Client: The target is the YopX protein domain-containing protein from Hymenobacter: MARPKPVTYGLYSWTPDFGFRYIHPANRRTFEWLEPMGKLFEKIDETEDWILLRYDEQQFKVSGELFQELHDKPPFSFGDLVEETNPEPGRPAHRGLISDVYWNEAQHRASFQLVEKKRKVKRVFEADELRLS

The starting nanobody, numbered sequentially along its chain, is: EVQLVESGGGVVQPGGSLRLSCAASGSIFSDNLVAWYRQAPGKQRELVALIRTDGSTVSADSVKGRFTISRVNAKDTVYLQMNSLRPEDTALYYCYMYSSIRGQYTKYWGQGTLVTVSS

The predicted pose of the binder on its target:
């Protein structure tokens, strides 16, 4: 019985301008529409020809050539319920499920978007602006 | 107000070498992904090479083994060393920078530097 492989986090340095040969034909439209640059992916499998990336509930077969492995984990991930720690006075704190995870390479930290009451919050939150609820 | 300025283009014979430079005003290259594109007359732009913040690089198959991208953090400058140049390398070469902050990314580009490989 094989042990589960550990999840690896990373970035995928791709835009359509680089050409679609890096993206498995079945995933080209959905990956382009996702806009992968700047998003934090899980690498959940790897074969000789392809790696399998996961972003929330979506999966993508892509070339490993453009994958940059990160050794840091985000403090929150998809499905976590979080809330704003220090809202502006007179406004209720935002509270919702993580819907997007981004990575800032220069600052070595993650940022997030939320879904609150089935509506995506436009604001992007830094990790220190949120806590698990 | 980020401006990317390329330099080092020119005319060279086949088999020759050139070194392109890209400098930025108003930004720090070491914190961002930087890439070189090229566009030949009548063709679409294509990736030539990229360098990530950790120093890892990727090069297009068409230039593999001949072109090397590098970054010198002390000079805040990215280079493209182009060796064994061929006529099909003739193109306008662009520097690009990708910045991803708080779930938004911005790409910046320069006006390009022309490389002509001709007998």
């Amino acid at each position: 019985m094989a042990r589960p492989k550990p999840v690896t986090y990373g970035l995928y340095s791709w835009t359509p301008d680089f050409g679609f040969r890096y993206i498995h034909p079945a995933n080209r439209r959905t990956f382009e529409w996702l806009e992968p640059m700047g998003k934090l992916f899980e690498k959940i499998d790897e074969t000789e020809d392809w790696i399998l990336l996961r972003y929330d509930e979506q999966q993508f077969k892509v070339s490993g050539e453009l994958f940059q492995e990160l050794h840091d984990k985000p403090p929150f991930s998809f499905g976590d319920l979080v809330e704003e720690t220090n809202p502006e006075p007179g406004r209720p704190a935002h509270r919702g499920l993580i819907s997007d995870v981004y990575w800032n390479e220069a600052q070595h930290r993650a940022s997030f978007q939320l879904v609150e009451k089935k509506r995506k919050v436009k604001r992007v939150f830094e990790a220190d602006e949120l806590r698990l609820s | 107000e980020v401006q990317l300025v390329e330099s080092g283009g020119g005319v060279v014979q086949p088999g020759g070498s050139l070194r392109l430079s890209c400098a930025a005003s108003g930004s720090i290259f070491s914190d961002n992904l930087v890439a070189w594109y090229r566009q030949a007359p009548g063709k679409q732009r294509e990736l030539v090479a990229l360098i990530r913040t950790d120093g890892s690089t990727v090069s297009a198959d068409s230039v593999k083994g001949r072109f090397t991208i590098s970054r010198v953090n002390a000079k805040d400058t990215v280079y493209l060393q182009m060796n064994s140049l061929r006529p099909e390398d003739t193109a306008l070469y662009y520097c690009y920078m990708y910045s991803s902050i708080r779930g938004q990314y911005t790409k910046y580009w320069g006006q390009g530097t022309l490389v002509t490989v001709s007998s």

Consultant: All structures and outcomes here are computed, and none has been confirmed by experiment.

Client: The first trial makes R52→N, T53→S and R102→H in the binder. Might this variant be expected to bind more poorly?

Consultant: Yes, poorer binding is expected. In CDR2, R52 hydrogen-bonds to target S13 and the backbone of E65 and L66, and T53 to target E105. In CDR3, R102 forms a salt bridge with target E126. The shorter replacements may not reach these partners, but the variant has no reliable placement to confirm that. The starting design remains the reference, our best so far.

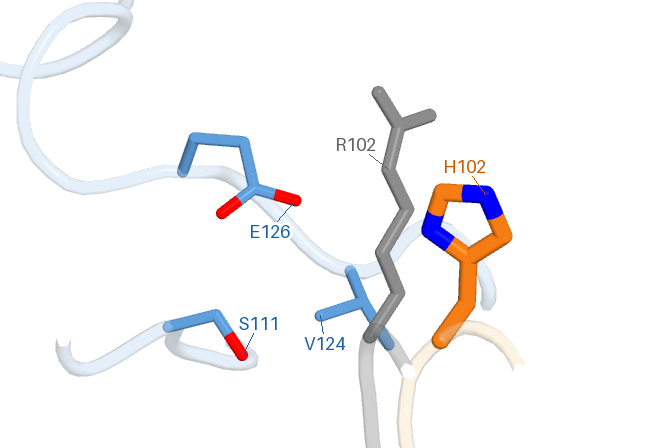
R102→H beside target S111, V124 and E126, with the old side chain gray, the new one orange and target residues blue. Here and below, any dashes link polar atoms that lie close in one sampled model; the text goes by what most predictions agree on, which may be fewer bonds.

Client: Is the D31→F, L33→Q, V58→Y variant a weaker or stronger partner?

Consultant: Weaker, the prediction suggests. In CDR1, D31 rests against target A106 and L33 grazes target S13; in CDR2, V58 meets target L66. The new rings might crowd these sites, though the pose is too uncertain to tell.

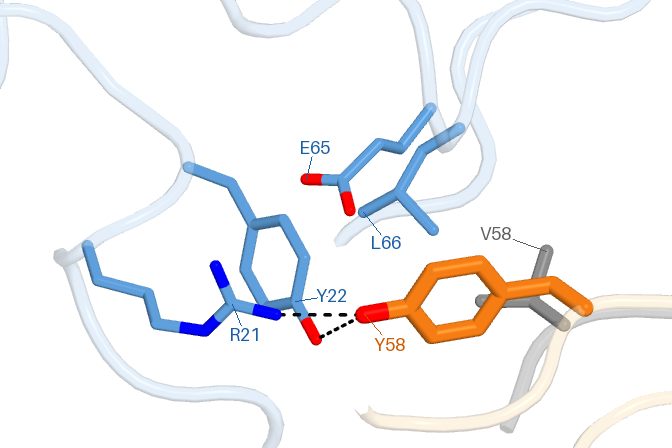
V58→Y near target R21, Y22, E65 and L66.

Client: Does combining D31→E, L33→N and V58→E improve binding, or is it a liability?

Consultant: It's a large predicted liability, with no dependable pose. Two hydrophobic side chains become polar, and a glutamate at 58 would probably suit neither the oily target L66 nor the acidic E65 beside it.

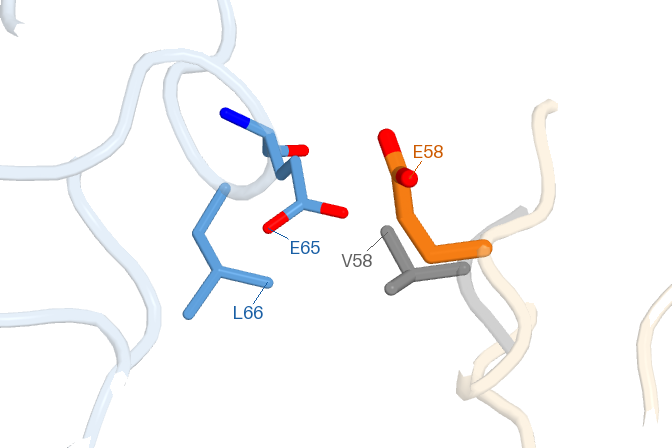
V58→E near target E65 and L66.

Client: Do D31→E, L50→V and R52→N make this a weaker binder?

Consultant: Yes, much weaker in the prediction. CDR2's L50 lies against target F18, and valine shortens it just as R52's long hydrogen-bonding arm is removed. The complex is poorly defined, so I can't divide the blame.

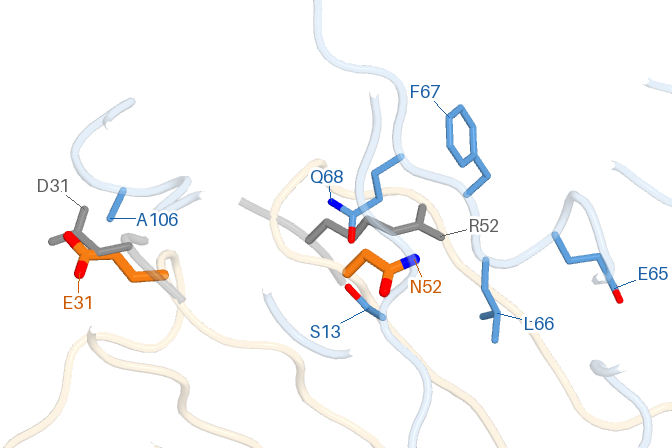
R52→N and D31→E with target S13, E65, L66, Q68 and A106.

Client: Is binding preserved, improved or reduced following S100→D, G103→Q and K107→L?

Consultant: Preserved, as modelled. Within CDR3, Q103 gains contact with target Y102 and V124, while D100 stays marginal. L107 cannot keep lysine's salt bridge to target D17, and binder R102 slips off V124. Gains and losses may cancel, and the reference stays.

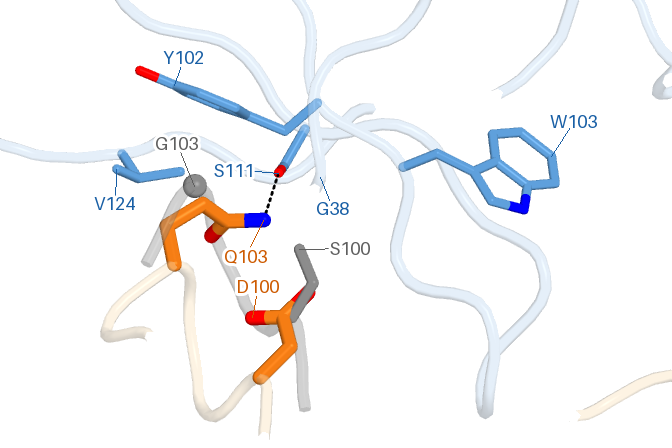
G103→Q and S100→D with target G38, Y102, W103 and V124.

Client: Might the R52→F, V58→I, Y96→Q variant be expected to bind more poorly?

Consultant: No; it is expected to bind better. F52 gives up arginine's hydrogen bonds and lays its ring against target S13, L66 and Q68. I58 meets target Y22 instead of L66, and binder Y98 picks up target F18. Position 96 makes no lasting contact either way. I infer that this patch rewards nonpolar surface, though no mutation is isolated. All three enter the reference.

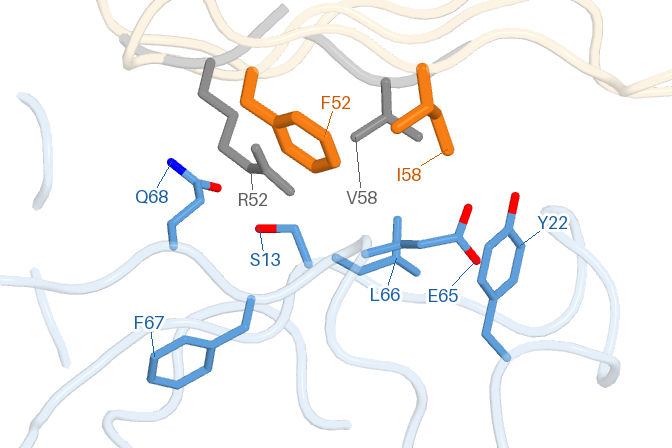
R52→F and V58→I with target S13, Y22, L66 and Q68.

Client: Is the L33→E, F52→W, T53→S variant a weaker or stronger partner?

Consultant: Far weaker, it appears from the prediction, which finds no settled pose. Glutamate brings charge to where L33 brushes target F18, tryptophan may overfill F52's site, and serine could loosen T53's hydrogen bonds to target Q68 and E105.

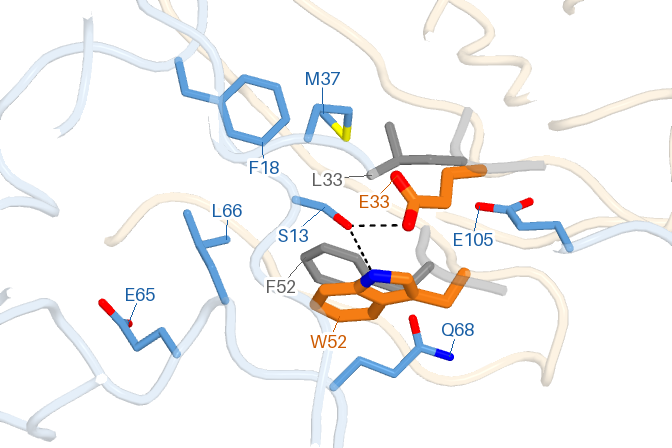
F52→W and L33→E with target S13, F18, L66 and Q68.

Client: Does combining L50→P, F52→H and D54→E improve binding, or is it a liability?

Consultant: It's a severe liability, by prediction. Proline could distort the strand facing target F18, and histidine offers target L66 a more polar ring. D54 only skims target Q68. With the placement unresolved, these remain possibilities.

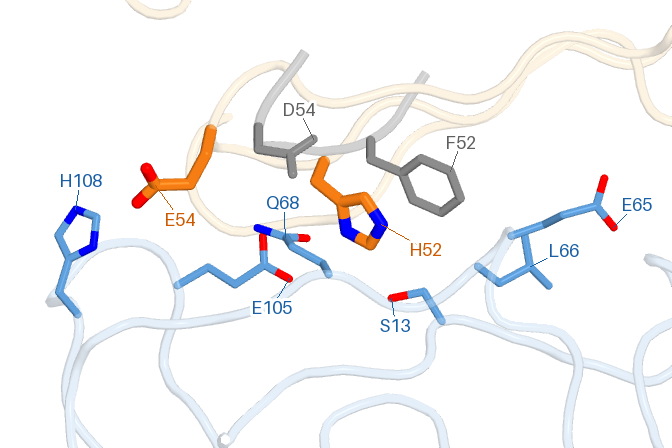
F52→H and D54→E with target S13, L66, Q68 and E105.

Client: Do F52→V, T53→N and Y105→F make this a weaker binder?

Consultant: Yes, predicted binding is weaker. In CDR3, Y105 covers target M37 and G38 and hydrogen-bonds to target E105; phenylalanine lacks the hydroxyl for such a bond. Valine removes the ring at 52, and asparagine changes another E105 partner at 53. The new contacts can't be read reliably.

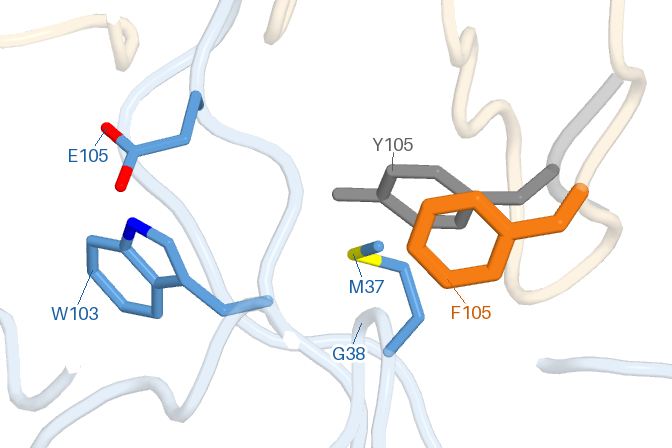
Y105→F near target M37, G38, W103 and E105.

Client: Is binding preserved, improved or reduced following L50→K, F52→M and K107→M?

Consultant: Sharply reduced, as computed, with no trustworthy pose. Lysine puts a charge by target F18, and methionine replaces a rigid ring with a flexible chain. The salt bridge from 107 to target D17 also goes, but an earlier variant tolerated that, so I suspect the other two more.

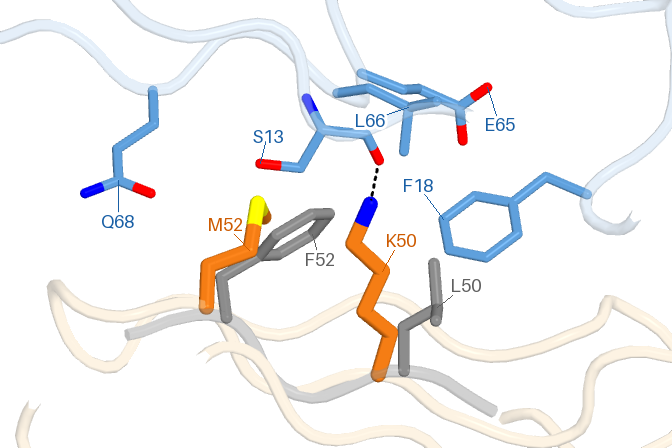
F52→M and L50→K with target S13, F18, L66 and Q68.

Client: Might the I58→M, Y98→D, Y105→F variant be expected to bind more poorly?

Consultant: Yes, much poorer binding is expected. CDR3's Y98 spans target T15, F18 and M37, and aspartate would put a small charged group on that largely nonpolar surface. I58's fit against target Y22 and Y105's hydroxyl are also at stake; the uncertain pose can't separate them.

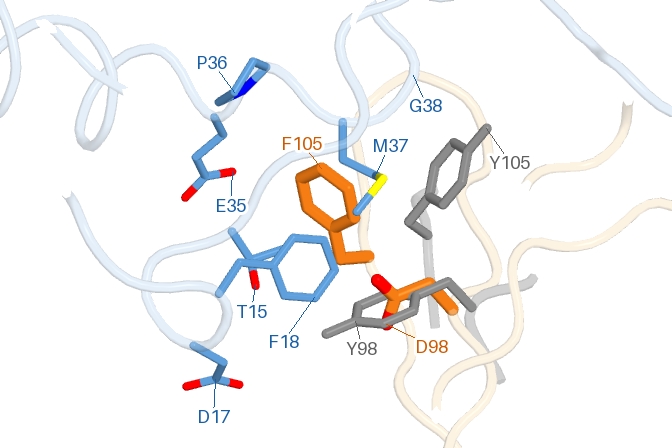
Y105→F and Y98→D, laid onto the reference pose, with target T15, F18, M37 and G38.

Client: Is the L50→W, F52→Y, D54→Y variant a weaker or stronger partner?

Consultant: Apparently neither, going by the prediction. The binder shifts, with W50 still against target F18, Y52 hydrogen-bonding to the backbone of target S13, and Y54 leaning on target Q68. Framework Y37 gains a hydrogen bond to target D17, but Y98 loses F18 and K107 its salt bridge. It looks like an even trade, and the reference stays.

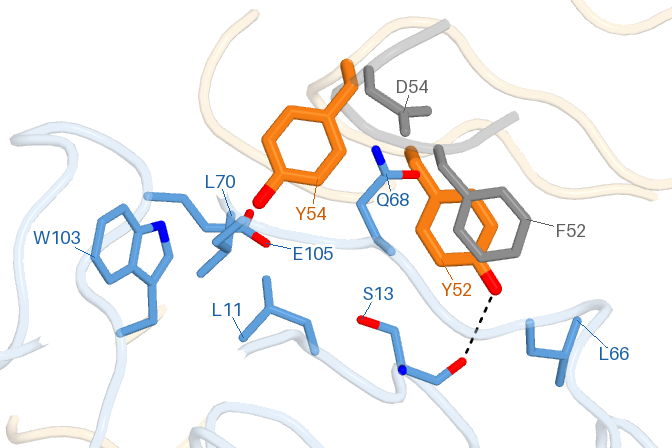
F52→Y and D54→Y with target S13, L66 and Q68.

Client: Does combining F52→N, Y98→A and Y105→E improve binding, or is it a liability?

Consultant: It's a major predicted liability. Three aromatic rings vanish together, probably uncovering target L66, F18 and M37, and the new glutamate could repel target E105. No convincing arrangement emerges.

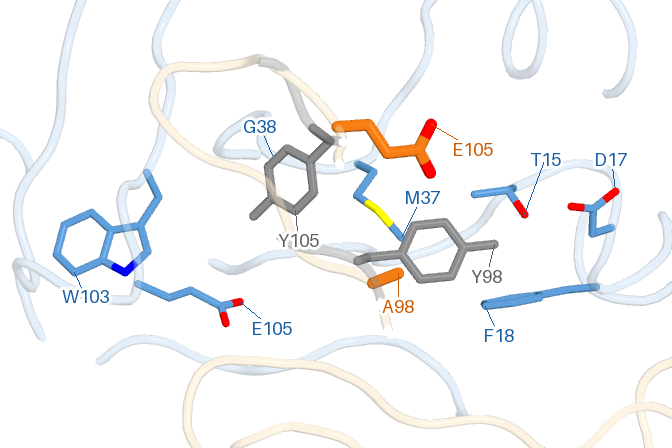
Y105→E and Y98→A with target T15, F18, M37 and E105.

Client: Do D31→N, L33→P and I101→V make this a weaker binder?

Consultant: Yes, far weaker as modelled, and its placement is unclear. The old contacts explain little: D31 and L33 touch the target only lightly, and I101 has no consistent partner. Proline may bend the backbone at the end of CDR1.

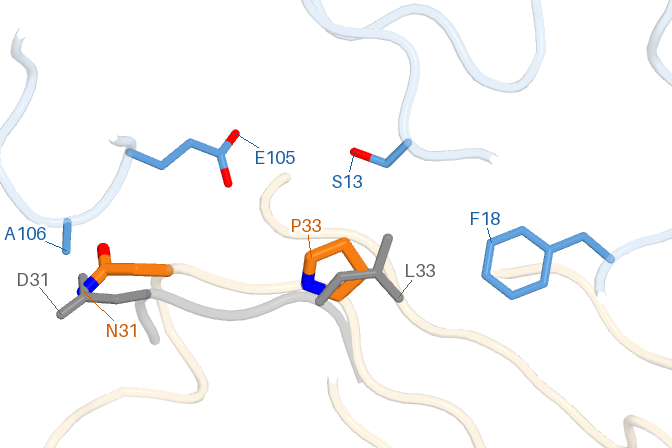
D31→N and L33→P with target S13, F18, E105 and A106.

Client: Is binding preserved, improved or reduced following D54→S, S56→N and Q104→I?

Consultant: Improved, in the prediction. Positions 56 and 104 had no stable contacts; now N56 hydrogen-bonds to target Q68, and I104 sets its hydrophobic side chain against target V124. Binder R102 adds a backbone hydrogen bond to target S111 and a salt bridge to E129, while S54 stays peripheral. Longer reach at 56 and nonpolar contact at 104 plausibly help. All three join the reference.

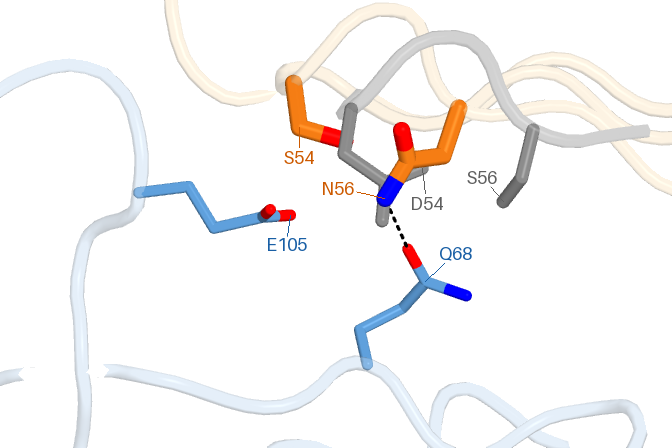
D54→S and S56→N near target Q68 and E105.

Client: Might the L50→W, S100→I, R102→H variant be expected to bind more poorly?

Consultant: Yes, poorer binding is expected. W50 spreads onto target S13 and L66, and I100 reaches target G38 and N104. But H102, though hydrogen-bonded to target E126, lacks arginine's salt bridges to E126 and E129. The binder shifts, breaking framework R45's salt bridge to target D17 and N56's bond to Q68. An earlier variant tolerated W50, so I lean toward the lost arginine as the cause.

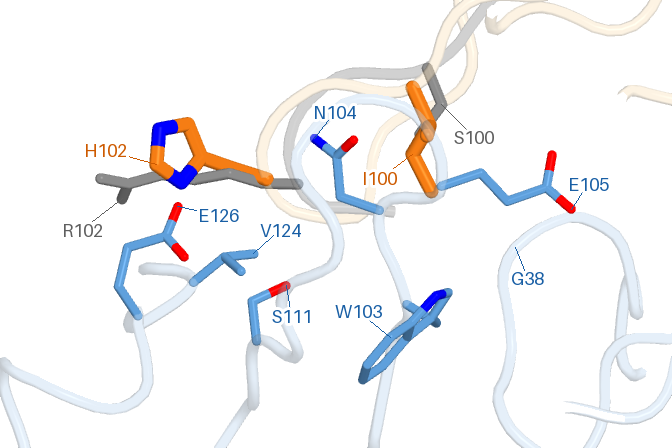
R102→H and S100→I with target G38, N104, V124 and E126.

Client: Is the D31→N, L50→A, S54→D variant a weaker or stronger partner?

Consultant: Much stronger, the prediction indicates. A50 only grazes target F18, but binder L33 and F52 now close onto that ring, and L33 also meets target M37. The restored D54 rests on target Q68, which F52 and N56 let go, and binder Y37 leaves F18. N31 drops aspartate's contacts, including its unfavorable closeness to acidic target E105.

Alanine may make room for a better fit around F18, though the accompanying mutations could matter as much. N31 also appeared in a much weaker predicted variant, so it is no guarantee alone. This becomes the reference.

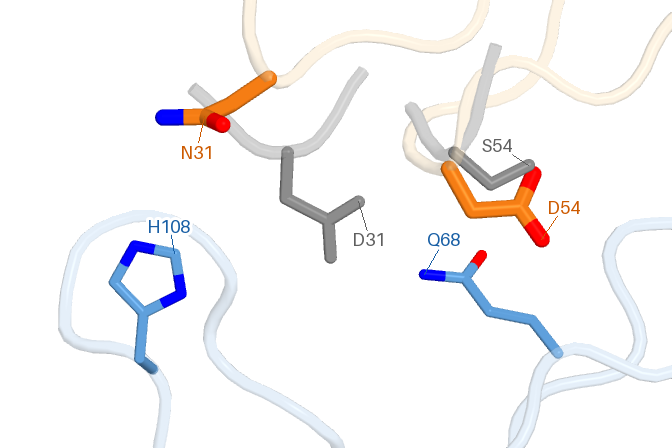
D31→N and S54→D, with the old binder laid onto the new pose, and target Q68 and H108.

Client: Does combining I28→T, L33→I and S100→G improve binding, or is it a liability?

Consultant: Neither; it's predicted to be neutral. I33 keeps target M37 but loses F18, and binder N31 gains contact with target A106. Positions 28 and 100 have no regular partners before or after. The reference stays.

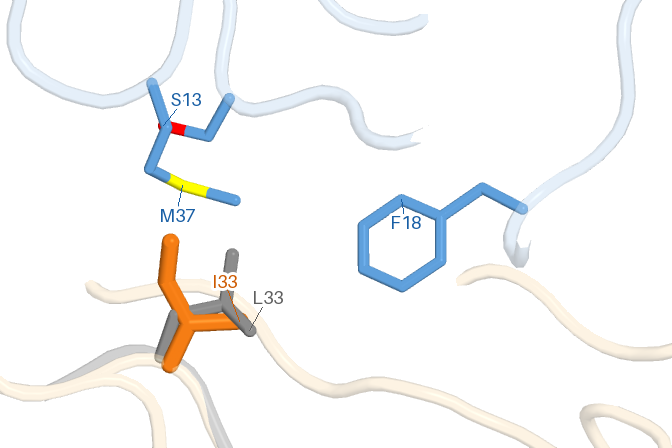
L33→I near target S13, F18 and M37.

Client: Which design is best overall?

Consultant: The one carrying D31→N, L50→A, R52→F, S56→N, V58→I, Y96→Q and Q104→I. It has a well-defined modelled interface and is predicted to bind far better than the start: EVQLVESGGGVVQPGGSLRLSCAASGSIFSNNLVAWYRQAPGKQRELVAAIFTDGNTISADSVKGRFTISRVNAKDTVYLQMNSLRPEDTALYYCQMYSSIRGIYTKYWGQGTLVTVSS

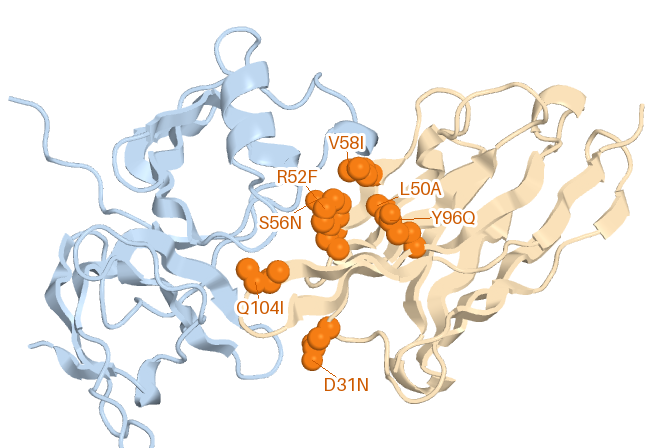
The whole final complex, target pale blue and binder pale orange, with side chains that differ from the start as orange spheres.

Client: What does this target want from a binder?

Consultant: The predictions favor a hydrophobic cluster around target F18, made by binder L33, L47, F52 and I58, with a small alanine at 50. Phenylalanine suits 52, and tyrosine is tolerated in one combination. In CDR3, they favor tyrosines at 98 and 105 over target M37, and a nonpolar residue at 104 against target Y102 and V124.

Polar contacts surround that core. Binder R102 pairs with target E126 and E129, framework Y37 and R45 hold target D17, T53 hydrogen-bonds to target Q68, and N56 now reaches the backbone of target E65.

Avoid polar side chains or proline at 33, lysine or proline at 50, small or non-aromatic replacements for F52, histidine at 102, and loss of the CDR3 tyrosines. These mutations all came in groups, so the predictions speak more firmly about the combinations than about any single change.